# Editing a nanobody against an Alphaproteobacteria toxin

The target is a toxin from Alphaproteobacteria: MAHIHLQQKAQRDLIGLWQYSCDNWGDHQADVYLDALDQVFRLLADNPDLGVPCDEVRKGLRKQIHEKHLILYRTTGDTIQIIRVLAASMDYEAHLLK

The starting nanobody, numbered sequentially along its chain, is: QVQLVESGGGLVQTGGSLRLSCAASGRTRSIRAFGWFRQAPGKEREFVSSIKRSTGETFYANSVKGRFTISRDNAKNTVYLQMNSLKAEDTAVYYCAAGFWFLRYTPPEDQFSYWGQGTQVTVSS

Modelled complex:
């Protein structure tokens, strides 16, 4: 069974996303959206090749869009590493280096 | 800025039952999961159970499945642990935990930022 690991920057991304969503859509809709992202993480853990390769940005990197956000991830052994969760409109190459 | 206060611990005979409660107060908006951990003397703290606030989805350690039930009352910011068929090995200090994360495959202890003071559960023959 594949494991999910949220890297520190992804954790911060999700907390910021949560706060923004609560402020703009209310707590209930923010929970619904975070629950949906959790299901995407589980799906990627079970199907790691589902996202589009981004080797030109970083070897082994993959990306998956879910609604308004871009999930950047890679696989190490039996673990899926969630690297970032960024707004889909962002220049993710620049934010990945931060 | 979240405070957790456990209650309901005590002395009970093998085969008995106890119900633990944990009330959360303070800035509880970001709490998305509650959990219970326990620590017996001379042992490391171990995961017991967790629950996602929004959906009620639960997770249990194998050692307590079928005997313990976690539940929550979101209106009261309170989580409960119903412990049935208690055994001597259930003797421990039980800690309430709360956090932002609820990911099935992430180590459970890493998901929790806030911890209670603990309540003693003692199971005697």
């Amino acid at each position: 069974m594949a494991h999910i690991h949220l890297q520190q920057k992804a954790q911060r991304d999700l907390i910021g996303l949560w706060q923004y969503s609560c402020d703009n859509w209310g707590d209930h809709q923010a929970d619904v959206y975070l629950d949906a992202l959790d299901q995407v993480f589980r799906l990627l853990a079970d199907n790691p090749d589902l996202g589009v390769p981004c080797d030109e940005v970083r070897k082994g990197l993959r990306k998956q869009i879910h609604e308004k956000h871009l999930i950047l991830y890679r696989t190490t052994g039996d673990t899926i590493q969630i690297i970032r969760v960024l707004a889909a409109s962002m220049d993710y190459e620049a934010h990945l280096l931060k | 800025q979240v405070q957790l206060v456990e209650s309901g611990g005590g002395l009970v005979q093998t085969g008995g039952s106890l119900r633990l409660s944990c009330a959360a107060s303070g800035r509880t908006r970001s709490i998305r999961a509650f959990g219970w951990f326990r620590q017996a003397p001379g042992k490391e703290r171990e995961f017991v159970s967790s629950i996602k606030r929004s959906t009620g989805e639960t997770f249990y350690a194998n050692s307590v499945k079928g005997r313990f039930t976690i539940s929550r009352d979101n209106a009261k910011n309170t989580v409960y642990l119903q412990m049935n068929s208690l055994k001597a090995e259930d003797t421990a200090v039980y800690y309430c935990a709360a956090g932002f994360w609820f990911l099935r495959y992430t180590p459970p202890e890493d998901q929790f930022s806030y911890w209670g003071q603990g309540t003693q559960v003692t199971v005697s023959s």

All structures and binding effects here are computed, and confirming them would take experiments.

## S54D/F100L/F102L

Is the binder predicted to be weaker or stronger with S54D/F100L/F102L? Neither, so the starting design remains the running best. Binder Asp54 loses serine's contacts with target Asp31 and Asp35, Leu100 keeps target Ile15 and Trp18 but not Leu14, and position 102 stays peripheral. The pose shifts, breaking salt bridges to target Asp35, though new CDR3 backbone hydrogen bonds to target Asp38 may compensate.

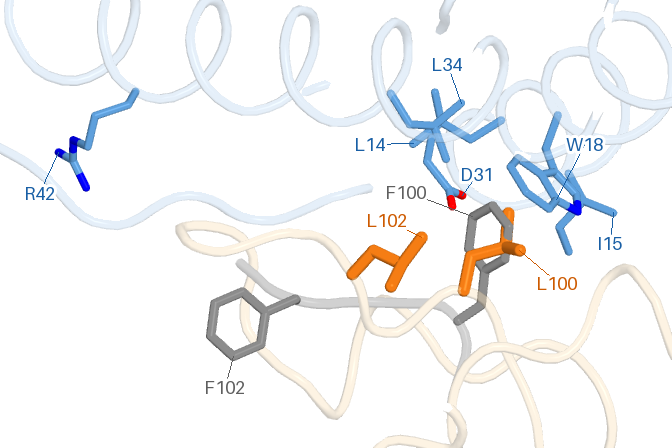
F100L and F102L, with old side chains gray and new ones orange, near blue target residues including Leu14, Ile15 and Trp18. The close-ups each come from a single predicted structure, whose polar contacts are dashed; the text follows the consensus of the predictions, so the two can differ.

## R29S

Does R29S make a better, worse or equivalent binder? A worse one, by prediction. Arg29 in the binder's CDR1 forms salt bridges with target Asp23 and Asp27, which a short, neutral serine cannot replace. That loss plausibly matters in this pose, though the variant cannot be placed reliably.

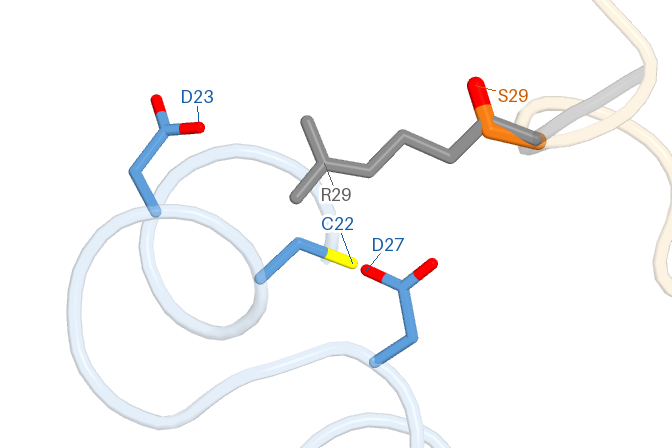
R29S laid onto the earlier pose, beside target Cys22, Asp23 and Asp27.

## A33I

How does A33I rate for predicted binding? Harmful, most likely. Binder Ala33 has no stable contact with the target and the variant's pose is uncertain, so contacts do not explain the result. A bulky isoleucine might disturb CDR1.

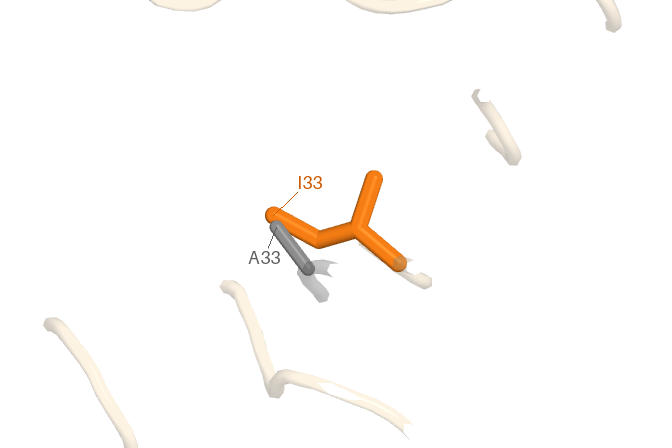
A33I, with no target residue close enough to be drawn.

## S30G/E57L/L103G

Is S30G/E57L/L103G expected to gain affinity? No, predicted affinity falls. In the running best, Ser30 grazes target Trp18, Glu57 pairs with target Arg42, and Leu103 rests against target Leu6. The variant has no dependable pose. Lost charge pairing, lost packing and more flexible loops could each contribute.

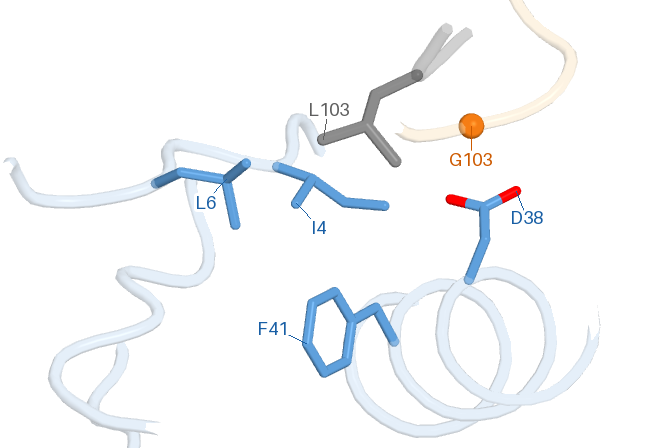
L103G near target Ile4, Leu6, Asp38 and Phe41.

## T106M

Does T106M enhance predicted affinity over the running best? No, it diminishes it. Thr106 in the binder's CDR3 only brushes target Ile4. The longer methionine may fit poorly there, but without a trustworthy pose the cause stays open.

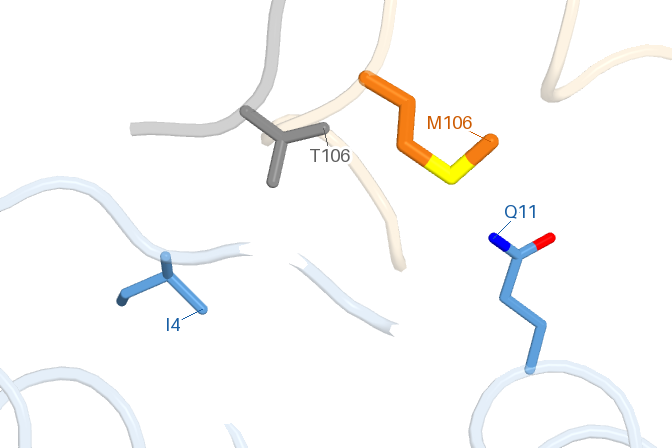
T106M near target Ile4 and Gln11.

## R29S/L103M/Y105K

Does R29S/L103M/Y105K outperform the running best at modelled binding? No, it falls far short. The edits remove binder Arg29's salt bridges, alter the leucine against target Leu6, and put a charge in place of the ring lying along target Met1, His3 and Ile4. No clear pose emerges. R29S alone costs less, suggesting that one or both CDR3 edits add harm.

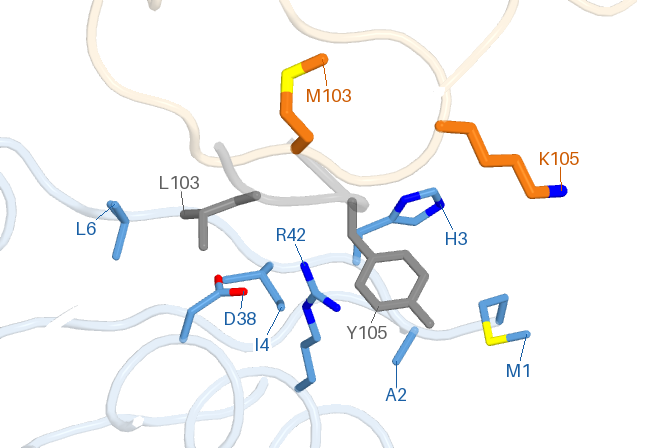
Y105K and L103M laid onto the earlier pose, near target residues including Met1, His3, Ile4 and Leu6.

## E57K

Is predicted binding weaker or stronger with E57K? Weaker. Glu57 in the binder's CDR2 forms a salt bridge with target Arg42, and lysine would turn that attraction into repulsion. The new geometry is unresolved, but both variants lacking this glutamate fare worse, which suggests the starting pose benefits from its charge.

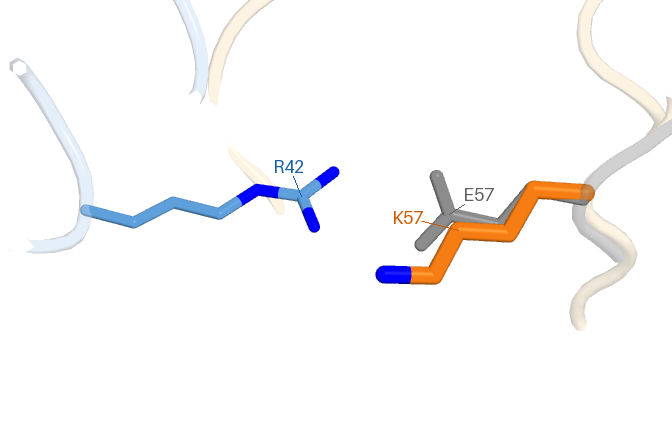
E57K laid onto the earlier pose, beside target Arg42.

## S30I

Is the S30I variant a better, worse or equivalent binder? Equivalent, as computed, and it is not kept. Binder Ser30 skims target Trp18, while isoleucine also reaches target Ile15 and Gln19. All these contacts are faint, so it probably buries little extra surface.

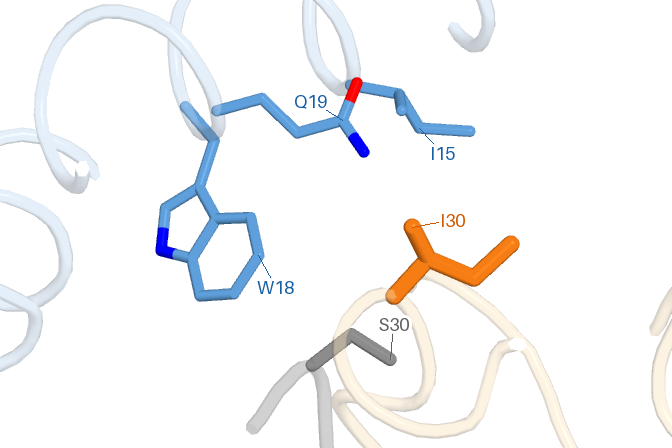
S30I near target Ile15, Trp18 and Gln19.

## S54E

What is the expected effect of S54E on binding? Most likely harmful. Binder Ser54 sits against target Asp31 and hydrogen-bonds to target Asp35. Glutamate would bring bulk and negative charge to this acidic patch, although its placement is uncertain. The shorter aspartate is tolerated alongside other edits, so charge may not be the whole explanation.

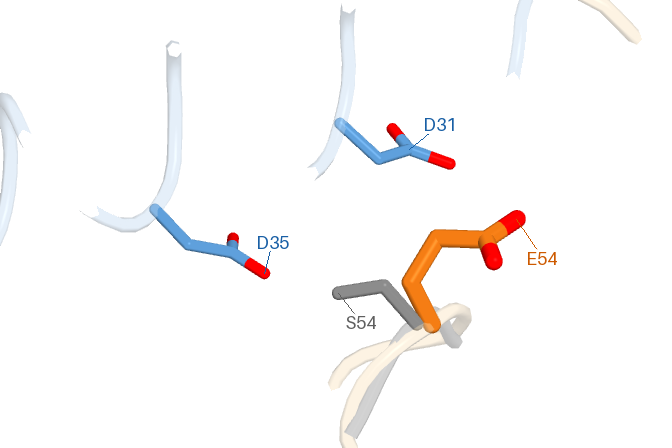
S54E laid onto the earlier pose, beside target Asp31 and Asp35.

## F102H

Is F102H a gain-of-affinity edit? No, it reduces computed affinity. Binder Phe102 makes only glancing contact with target Asp38, and histidine makes none that lasts. So small a difference hardly explains the result; perhaps phenylalanine helps shape CDR3.

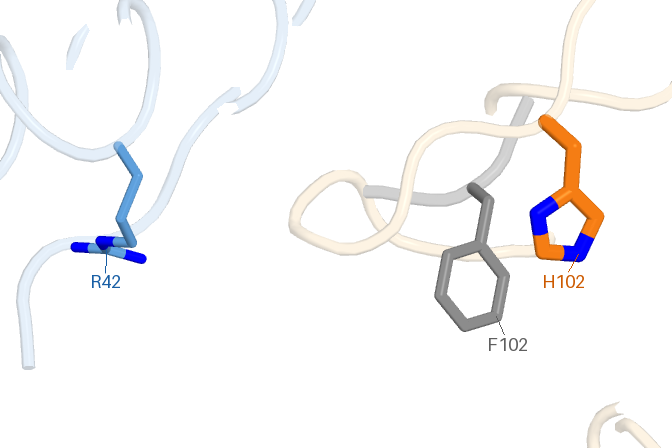
F102H near target Arg42.

## S30Y/R32V/L103N

Does S30Y/R32V/L103N show enhanced affinity over the running best? No, predicted affinity is greatly diminished. Binder Arg32 lies against target Trp18 and Leu34 and forms salt bridges with target Asp31 and Asp35. Valine has neither its reach nor its charge. That is a plausible cause, but the variant, which has no reliable pose, also adds bulk near target Trp18 and polarity near target Leu6.

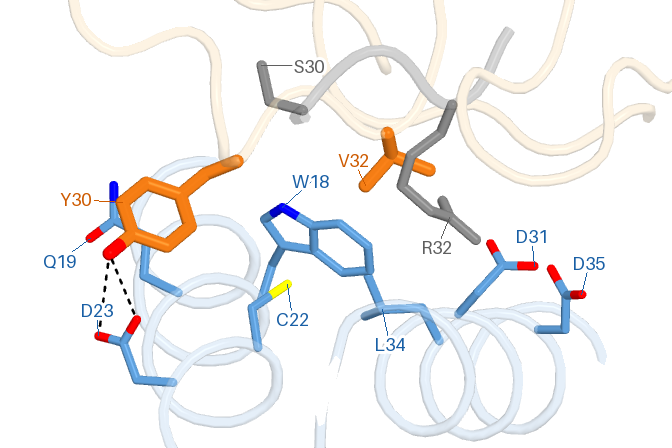
R32V and S30Y near target residues including Trp18, Asp31, Leu34 and Asp35.

## R29Y

Is R29Y predicted to outperform the running best? No, it underperforms. Tyrosine is large but cannot reproduce binder Arg29's salt bridges to target Asp23 and Asp27. Its own contacts are uncertain, yet the matching result with serine suggests that the starting pose relies on charge here.

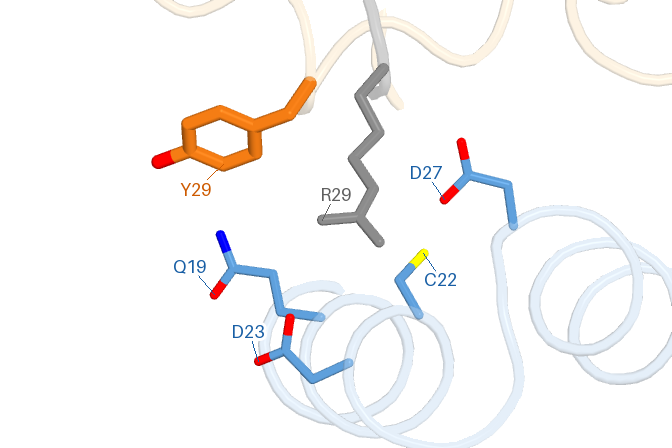
R29Y near target Gln19, Cys22, Asp23 and Asp27.

## R29S/W101M/L103S

Is the binder weaker or stronger with R29S/W101M/L103S? Stronger, by prediction, and this variant becomes the running best. Binder position 29 trades its salt bridges for a backbone hydrogen bond with target Trp18. Met101 gives up tryptophan's packing against target Leu6, Gln11, Leu14 and Ile15, while Ser103 hydrogen-bonds to target Asp38 in place of leucine's contact with Leu6.

The pose shifts, pairing binder Lys52 with target Asp31 and separating binder Arg104 from the like-charged target Arg42. This rearrangement may explain why R29S is now tolerated, but no single edit can take the credit.

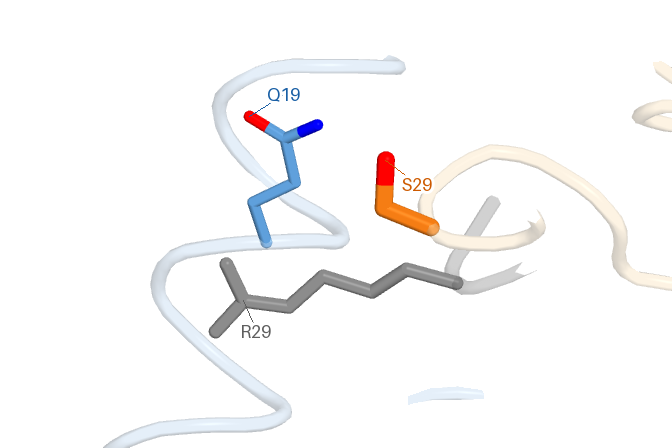
R29S near target Gln19, with the old binder laid onto the new pose.

## F100I

Does F100I give a better, worse or equivalent binder? A better one in the prediction, and it is carried forward. Like phenylalanine, binder Ile100 nestles against target Leu14, Ile15 and Trp18. The pose moves again: binder Arg27 and Ser30 gain hydrogen bonds to target Gln19, and Ser54 gains one to target Asp31, while some CDR2 packing is lost. The compact, branched side chain may let the loops settle better against this helix.

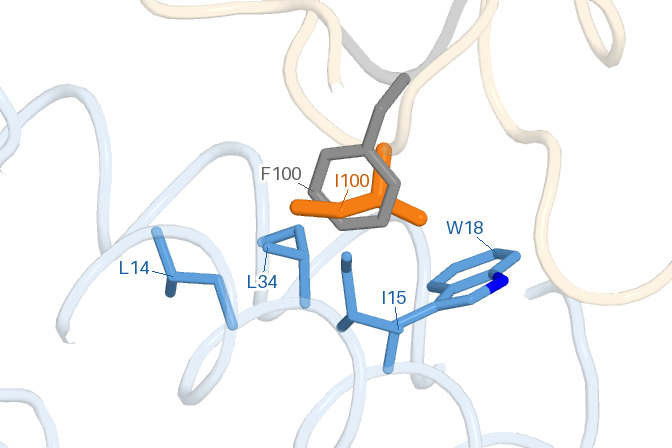
F100I near target Leu14, Ile15, Trp18 and Leu34.

## S29T/Y105H/Y114F

How does S29T/Y105H/Y114F rate for modelled binding? Neutral, most likely, so it is not kept. Binder Thr29 retains the backbone hydrogen bond with target Trp18. Binder Tyr105 by now lies against target Asp38, Gln39 and Arg42, of which histidine keeps only Arg42. Binder Phe114 meets target Ile15 more fully than tyrosine does, possibly offsetting that loss.

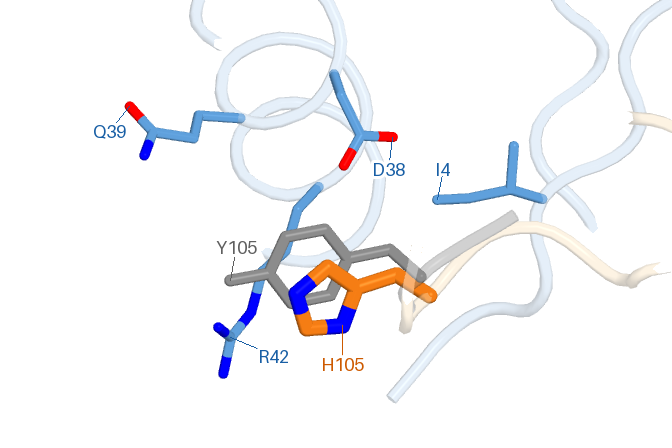
Y105H near target Ile4, Asp38, Gln39 and Arg42.

## P107W

Does P107W bring a gain in affinity? Yes, predicted affinity improves, and the edit is kept. Binder Pro107 rests against target Ile4. Tryptophan spreads over target His3 and His5, hydrogen-bonds to His5, and forms a backbone-to-backbone hydrogen bond with Ile4. Unlike proline it has a backbone NH, which, together with its broad ring, may suit this strand. These gains appear to outweigh the loss of binder Arg27's bond to target Gln19 and binder Met101's contacts with target Leu6 and Asp38.

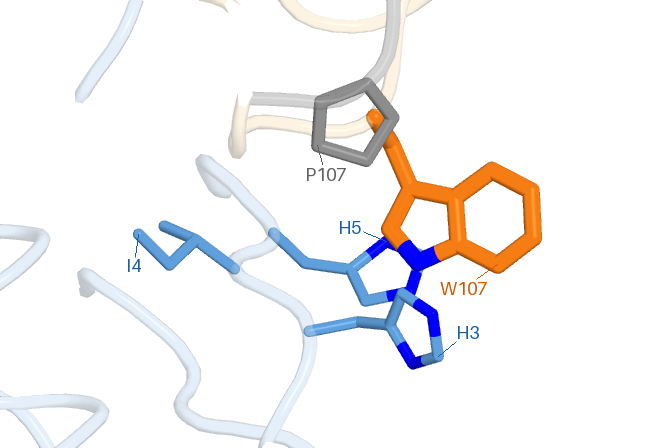
P107W beside target His3, Ile4 and His5.

## What this target wants from a binder

The best design overall carries R29S/F100I/W101M/L103S/P107W and is predicted to bind far better than the start, in a confidently modelled pose: QVQLVESGGGLVQTGGSLRLSCAASGRTSSIRAFGWFRQAPGKEREFVSSIKRSTGETFYANSVKGRFTISRDNAKNTVYLQMNSLKAEDTAVYYCAAGIMFSRYTWPEDQFSYWGQGTQVTVSS

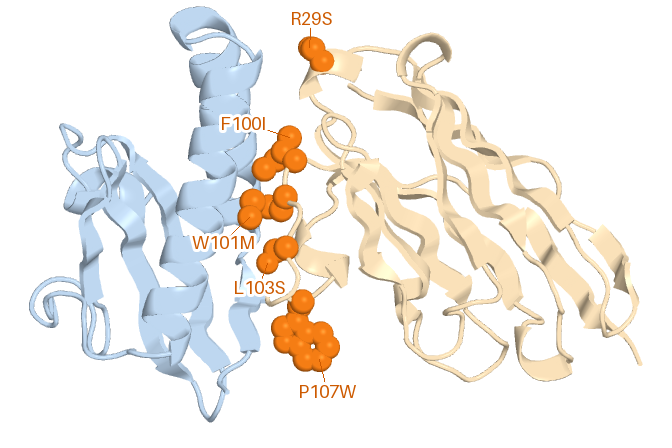
The final complex, with the target pale blue, the binder pale orange, and side chains that differ from the start as orange spheres.

The predictions favor positive side chains at binder positions 32 and 52, facing target Asp31 and Asp35, and small hydrogen-bonding ones at 54 and 103, facing target Asp31 and Asp38. The hydrophobic helical surface suits nonpolar partners: binder Ile100 against target Leu14, Ile15 and Trp18, and Met101, in the final pose, against target Leu14 and Phe41.

Along the target strand from His3 to Leu6, they favor a large aromatic with a free backbone NH at binder position 107, supported by Thr106 and Asp110. Binder Tyr105 adds packing and a hydrogen bond at target Arg42.

At least in the starting pose, they disfavor glutamate at binder position 54, lysine at 57, histidine at 102, the bulkier replacements at 33 and 106, and removing Arg29 on its own. Such preferences can depend on the pose, since R29S hurts alone yet belongs to the best design.